The binder covers a surface of strands and loops on a bacterial TNase-like domain-containing protein, spanning a cluster of acidic and basic side chains, a small nonpolar patch and a loop bearing a tyrosine. The structures here are computed, so every effect on binding is a prediction rather than a measurement.

Target: MARKETVKKIVDGDTIETSVRKRPIRIEGIDTPEKGKPGYSEAKQALGKLLKGEKVTVTPVATDQYGRTVAKVKLGNALVNNLMKKHQKK

Starting antibody Fv: VH: QVQLVQSGAEMKKPGSSVKVSCKASGGSLYKNPLDWVRQAPGQGLEWMGGISLFRDITKYAEKFQGRLTITADRATNTAYMELSSLRFEDTAIYYCARQEIRTLNSPNAFYWGQGTLVTVSS VL: DIVMTQSPLSLPVTPGEPASISCRSNQSLVNEDGFSLLNWYLQRPGQSPQVLIYFASRRLPGVPDRFSGSGSGTDFTLKISRVEAEDVGVYYCMQFLDLPQTFGPGTKVDIK

A model of the two together, with the target as the first chain:
Amino acid sequence: MARKETVKKIVDGDTIETSVRKRPIRIEGIDTPEKGKPGYSEAKQALGKLLKGEKVTVTPVATDQYGRTVAKVKLGNALVNNLMKKHQKK
Amino acid sequence: QVQLVQSGAEMKKPGSSVKVSCKASGGSLYKNPLDWVRQAPGQGLEWMGGISLFRDITKYAEKFQGRLTITADRATNTAYMELSSLRFEDTAIYYCARQEIRTLNSPNAFYWGQGTLVTVSS
Amino acid sequence: DIVMTQSPLSLPVTPGEPASISCRSNQSLVNEDGFSLLNWYLQRPGQSPQVLIYFASRRLPGVPDRFSGSGSGTDFTLKISRVEAEDVGVYYCMQFLDLPQTFGPGTKVDIK
Repeated sequence: MARKETVKKIVDGDTIETSVRKRPIRIEGIDTPEKGKPGYSEAKQALGKLLKGEKVTVTPVATDQYGRTVAKVKLGNALVNNLMKKHQKK
Repeated sequence: QVQLVQSGAEMKKPGSSVKVSCKASGGSLYKNPLDWVRQAPGQGLEWMGGISLFRDITKYAEKFQGRLTITADRATNTAYMELSSLRFEDTAIYYCARQEIRTLNSPNAFYWGQGTLVTVSS
Repeated sequence: DIVMTQSPLSLPVTPGEPASISCRSNQSLVNEDGFSLLNWYLQRPGQSPQVLIYFASRRLPGVPDRFSGSGSGTDFTLKISRVEAEDVGVYYCMQFLDLPQTFGPGTKVDIK
């Protein structure tokens, strides 16, 4: 059963924090520019416009011991990584 | 695919320091943690420490605290470990290892460097 | 620190026969997302360790079907359904729920 979570913070263009988790969520399926690289601020702003304060469905697919959860994230029925495609680094 | 290539074997005297490099040929060190693990002759695997640049976390096993420094250079995608005040019992093969977390529909991947033999002798 | 133990420490095998290796932690390895943070490694003679199983039960691509991992919480098992000669080496379990990461002492699998 999918759980909806409120987005509290946009960490960067592919990473968010929500109301119900201790760990940041790395959005599976996209890789936006890192802090200090061109396009970072644009991607972060775009994700913020999509998700800040919104309720999303988070489905974890992996984790690491350094405190990060990798997850599929949906806004309604839309995968967020698809909505962020133009911000893919490379 | 990611490949971890370590610097070559080192011969060291007690009391000196060694710095071992681990260059990744793919996947950003910023987003993927890297760990250092050693293996003394005839012994098991021992985690020494690790680094996550994204989380701004560097951690060391207690026995190495004060002697071990782990760093990473994002520009060259290279991690380093430096172990100071070397002792005879620090003779070991030192490995870097990395978990690449699934981000682009790839399965999780785990990479190990080829190992770097450090021999400490008089 | 989380203490990992393995049983047996030495496992002589006959090719074609099954093998089973036990790994136990002194506390649960289940994280907040429900993953068991336990990996199984094989180190063949003269080689770097390689991951066979991650998250207790997930086989990496390219790892033969004869390897399977099971268990959760504190008790974990690696099984080899039919041992082959290339399976010789030392098998380690390792937890990464908490730092420091800790390995079990290893199980040496060798041909009788």

Binder residues are marked HC (heavy chain) or LC (light chain), and unmarked residues are the target's. Numbering is sequential along each chain, not by an antibody scheme.

## Trial 1

HC R55W + LC E32W + LC F35L is predicted to be affinity-neutral. HC Trp55 keeps Pro24 but loses the arginine's hydrogen bonds to the Tyr66 and Gly67 backbone. LC Trp32 trades a salt bridge with Arg23 for contacts with Arg3, Val20 and Arg21, while LC Leu35 still covers Val61 and Ala62. New packing may offset the lost polar bonds. The start remains the running best.

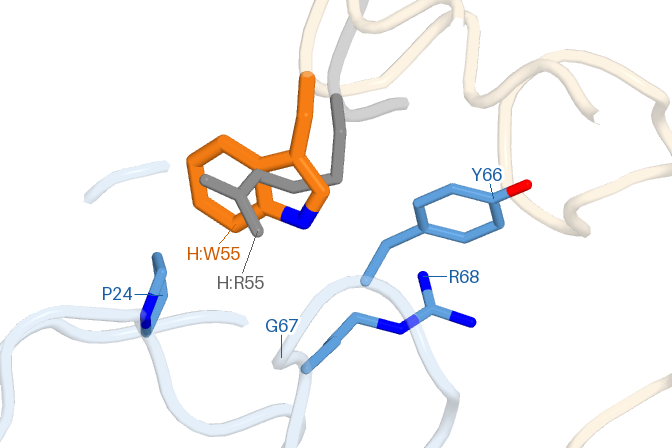
HC R55W near Pro24, Tyr66 and Gly67, with the old side chain gray, the new one orange and target residues blue. The close-ups each come from a single predicted structure, whose polar contacts are dashed; the text counts only contacts that most of the models share.

## Trial 2

HC S28R + LC D98N modifies the binder, and its predicted affinity holds steady. In CDR-H1, HC Arg28 replaces a hydrogen bond to Glu34 with salt bridges to Asp31 and Glu34. It also approaches Arg26 and Lys89, whose positive charges may cancel the benefit. LC Asn98 loses a marginal contact with Gln65.

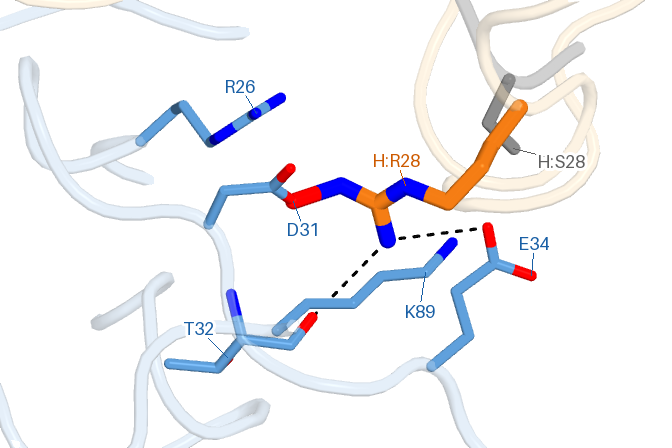
HC S28R among Arg26, Asp31, Glu34 and Lys89.

## Trial 3

After HC T103V + HC L104V + LC Q101P, affinity is expected to match the running best. Both CDR-H3 positions previously only grazed the target. Now HC Val103 meets Arg26 and forms backbone hydrogen bonds with Gly29 and Ile30, and HC Val104 rests on Ile30. LC Pro101 gives up a hydrogen bond to Gln65, perhaps balancing those gains.

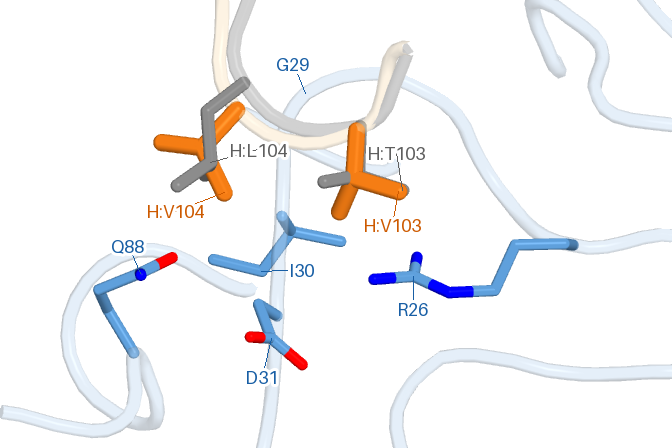
HC T103V + HC L104V beside Arg26, Gly29 and Ile30.

## Trial 4

With HC S28D + HC F54L, the modelled complex seems more loosely bound. Its geometry is uncertain, so only the old contacts offer clues. Aspartate may repel Glu34, which HC Ser28 hydrogen-bonded, and leucine may cover Val11, Thr15 and Arg68 less fully than HC Phe54 did.

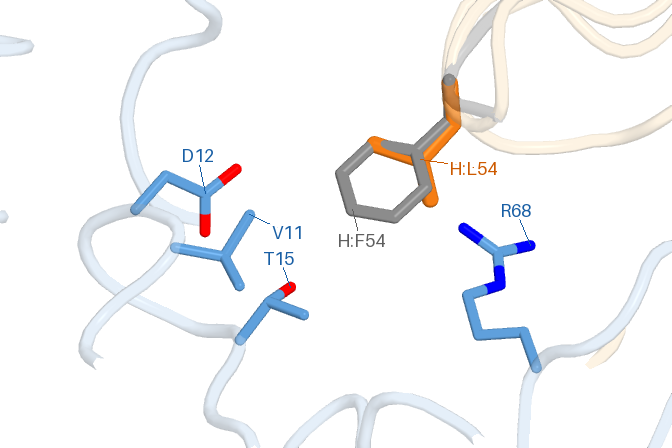
HC F54L laid onto the earlier design's pose, near Val11, Thr15 and Arg68.

## Trial 5

Placed in the running best, LC F35K + LC F96W seems strongly unfavorable to predicted binding. No reliable pose emerges. Lysine plausibly suits the nonpolar Pro60, Val61 and Ala62 patch poorly, and tryptophan may be too bulky where LC Phe96 met Gln65.

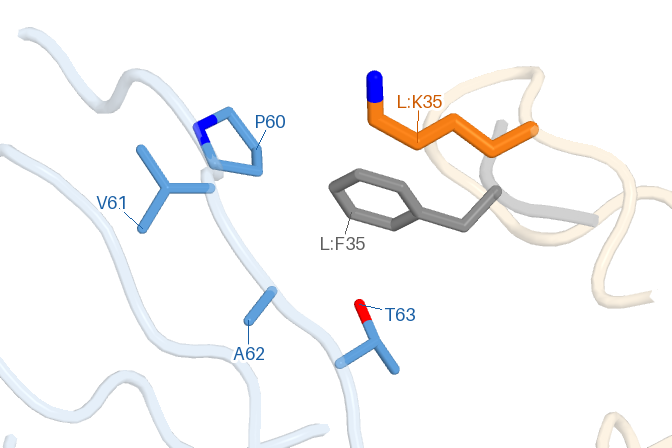
LC F35K by Pro60, Val61 and Ala62.

## Trial 6

In models of the complex, the HC S52Q + HC L104S variant binds less favorably than the running best. HC Ser52 lay against Tyr66, and HC Leu104 just brushed Gly29. The longer glutamine could crowd the tyrosine, but the variant's placement is too doubtful to tell.

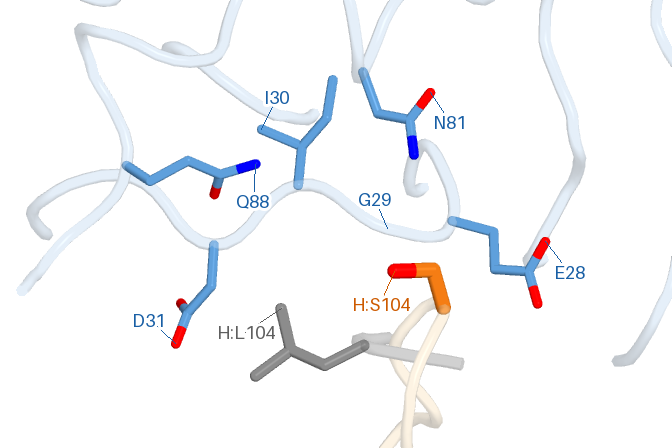
HC L104S near Glu28, Gly29 and Ile30.

## Trial 7

The prediction for HC R102N + LC L99F is affinity-enhancing. HC Arg102 hardly reached Glu28, whereas asparagine sits against Arg26, Glu28 and Val70 and hydrogen-bonds to the backbone of Ile27, Gly29 and Ile30. A short, neutral amide probably fits this backbone better than a long cation beside Arg26. LC Phe99 keeps Gln65 and adds Tyr66, so either edit could contribute. Both are carried forward.

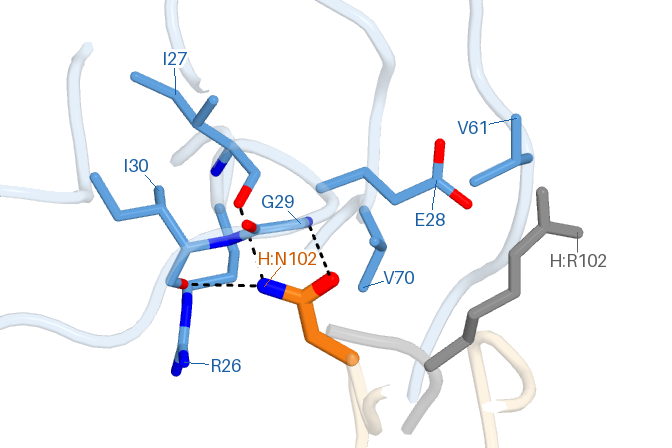
HC R102N with Arg26, Ile27, Glu28, Gly29 and Ile30.

## Trial 8

When HC L34V + HC G50L modifies the binder, computed affinity falls sharply. Both original residues lay at the fringe of Tyr66, and the variant has no dependable pose. Glycine may leave room near that ring which leucine would take up.

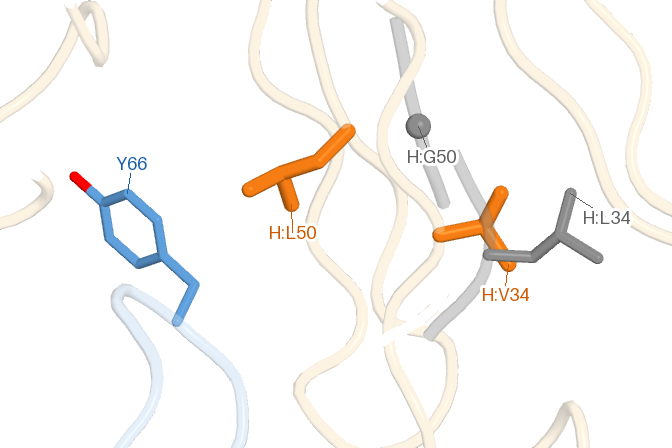
HC L34V + HC G50L beside Tyr66.

## Trial 9

After HC P33Y + HC Q99K + HC I101D, the binder is predicted to lose affinity. HC Tyr33 adds hydrogen bonds to Asp64 and Arg68, and HC Asp101 trades packing against Asp64 and Val70 for salt bridges with Arg26 and Arg68. However, HC Lys99 loses a hydrogen bond to the Thr63 backbone, and HC Lys31 exchanges Asp31 and Thr32 for Asp12. The new polar bonds apparently fail to repay the disruption.

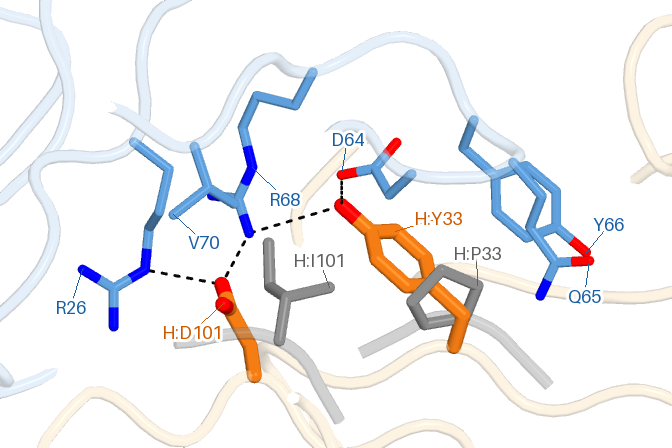
HC P33Y + HC I101D among Arg26, Asp64, Tyr66 and Arg68.

## Trial 10

With HC P33V + LC F35A, the predicted complex looks far more loosely bound. HC Val33 still touches Tyr66, but LC Ala35 lets go of Pro60, Val61 and Ala62, and HC Asn102 loses several contacts. Alanine is probably too small to cover that patch.

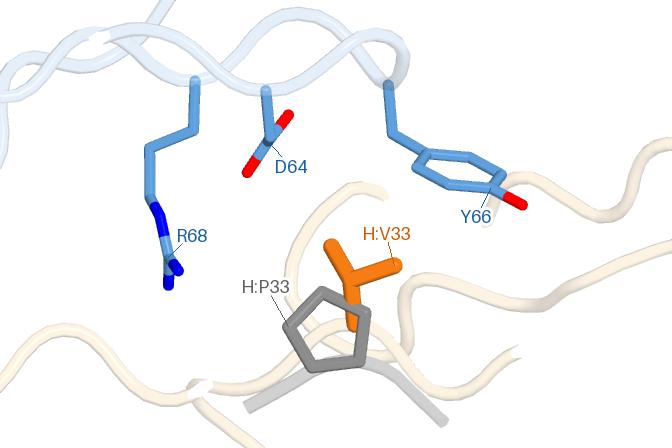
HC P33V near Asp64, Tyr66 and Arg68.

## Trial 11

It seems that HC G50M + HC Q99T is highly unfavorable to modelled binding. The new contacts cannot be established. Methionine might crowd Tyr66, and threonine may be too short to keep the hydrogen bond from HC Gln99 to the Thr63 backbone.

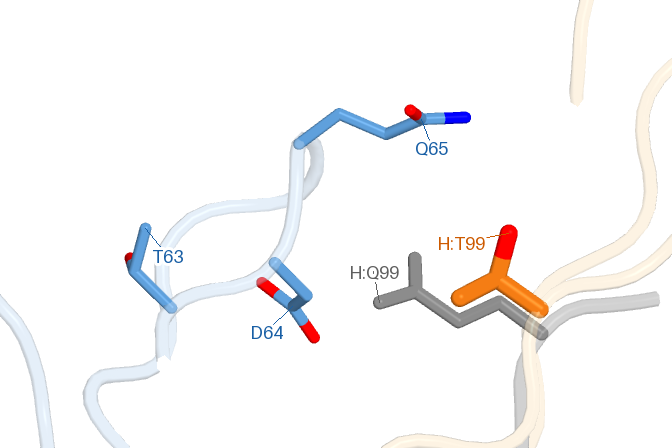
HC Q99T beside Thr63, Asp64 and Gln65.

## Trial 12

Modelled with the target, the HC Y30F + HC R55K variant binds less favorably than the running best. HC Phe30 preserves the contact with Glu34. HC Lys55 keeps the charge but loses the hydrogen bonds to the Tyr66 and Gly67 backbone and scarcely reaches Pro24, suggesting that charge alone is insufficient here.

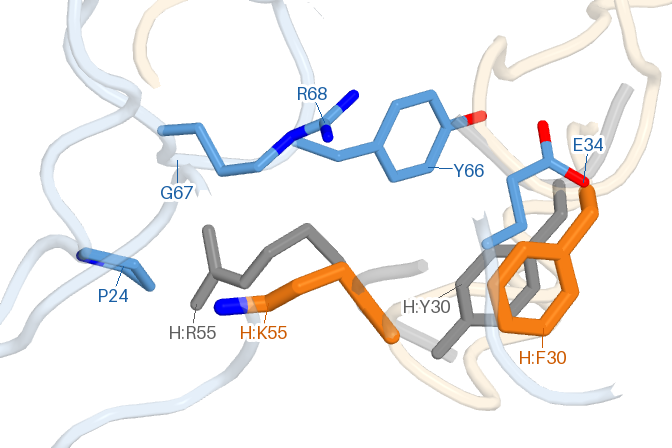
HC Y30F + HC R55K with Pro24, Glu34, Tyr66 and Gly67.

## Trial 13

HC G50E + LC F55Y is predicted to be strongly affinity-reducing. Without a trustworthy pose, the cause is conjecture. Glutamate may force bulk and charge in beside Tyr66, while tyrosine adds a hydroxyl where LC Phe55 lay against Ala62 and Thr63.

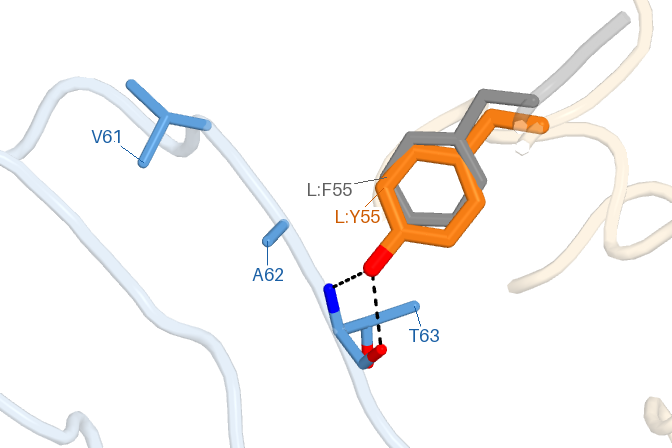
LC F55Y near Val61, Ala62 and Thr63.

## Trial 14

The binder takes on HC R55L + HC N108L, and its predicted affinity rises. HC Leu55 gives up the arginine's hydrogen bonds but nestles against Pro24 and Arg68, while the HC Ile51 backbone gains a hydrogen bond to Tyr66. HC Leu108 turns a glancing contact with Ala62 into proper packing. Better nonpolar fit may outweigh the lost polar bonds, including the salt bridge from LC Glu32 to Arg23. Both edits join the running best.

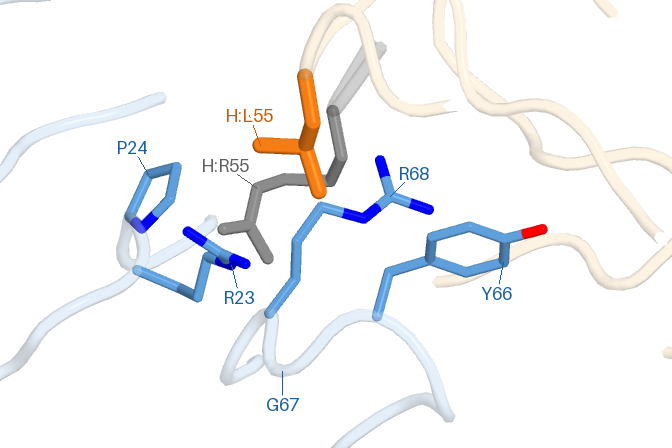
HC R55L beside Pro24, Tyr66 and Arg68.

## Trial 15

After HC L34E + LC N31D, expected affinity drops below the running best. LC Asp31 firms a faint Thr63 contact into a hydrogen bond, and HC Glu34 stays peripheral to Tyr66, so these contacts do not explain the loss. This HC position usually faces the antibody's core, where a charge could be costly.

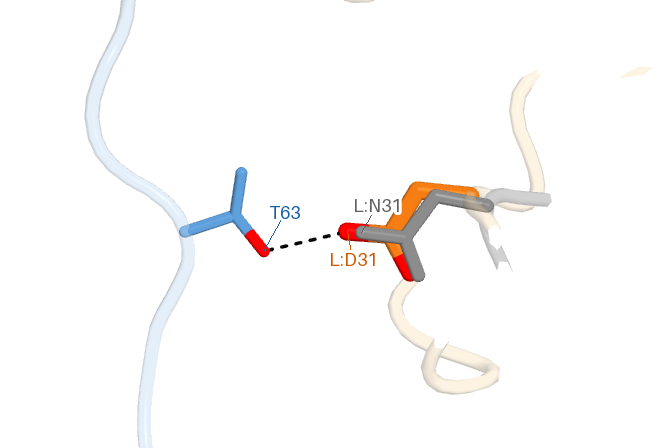
LC N31D beside Thr63.

## Trial 16

With HC L29V + LC F55L + LC F96L, the modelled complex seems more tightly bound. HC Val29, like the leucine before it, makes no lasting target contact. LC Leu55 keeps Ala62 but releases Thr63, and LC Leu96 keeps Gln65 but releases Asp64. The smaller side chains may let neighbors settle: HC Leu108 reaches Asp64, LC Asn31 hydrogen-bonds to Thr63, and HC Gln99 to the Gln65 backbone. All three edits are kept.

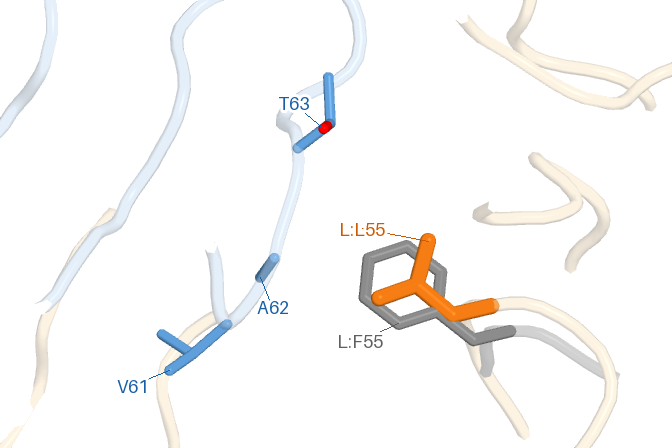
LC F55L near Val61, Ala62 and Thr63.

## What the predictions favor

The overall best comes from trial 16 and is predicted to bind far better than the start, with a confidently modelled interface. It carries HC L29V + R55L + R102N + N108L and LC F55L + F96L + L99F.

Final design: VH: QVQLVQSGAEMKKPGSSVKVSCKASGGSVYKNPLDWVRQAPGQGLEWMGGISLFLDITKYAEKFQGRLTITADRATNTAYMELSSLRFEDTAIYYCARQEINTLNSPLAFYWGQGTLVTVSS VL: DIVMTQSPLSLPVTPGEPASISCRSNQSLVNEDGFSLLNWYLQRPGQSPQVLIYLASRRLPGVPDRFSGSGSGTDFTLKISRVEAEDVGVYYCMQLLDFPQTFGPGTKVDIK

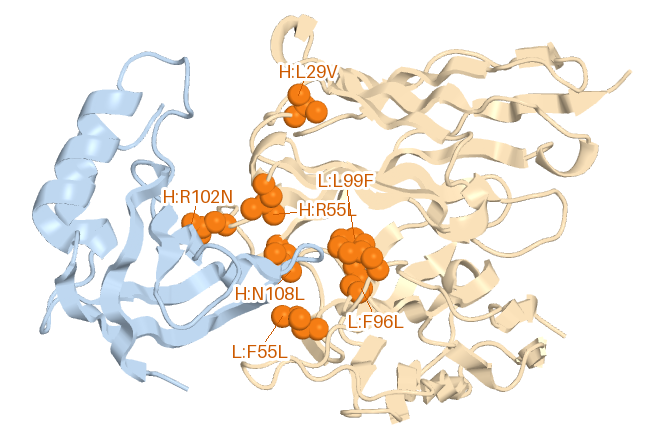
The final complex, with the target pale blue, the binder pale orange and side chains that differ from the start as orange spheres.

No edit was tried alone, so preferences at single positions are inferences. Around Gln65 and Tyr66, the predictions favor a close enclosure: small residues at HC Gly50 and HC Ser52, an aromatic at LC Phe99, leucines at HC 55 and LC 96, and hydrogen bonds from HC Asp35 and HC Gln99. The patch from Pro60 to Ala62 suits hydrophobic cover from LC Phe35, LC Leu55 and HC Leu108. The backbone from Ile27 to Ile30 suits the short amide of HC Asn102, with HC Ile101 packing nearby, while HC Lys31 and HC Arg74 pair with the target's acids.

The predictions disfavor designs that enlarge HC Gly50, put lysine or alanine at LC 35, replace HC Gln99 or bring a charge to HC 34. Extra salt bridges do not reliably improve predicted binding on this surface of mixed charge.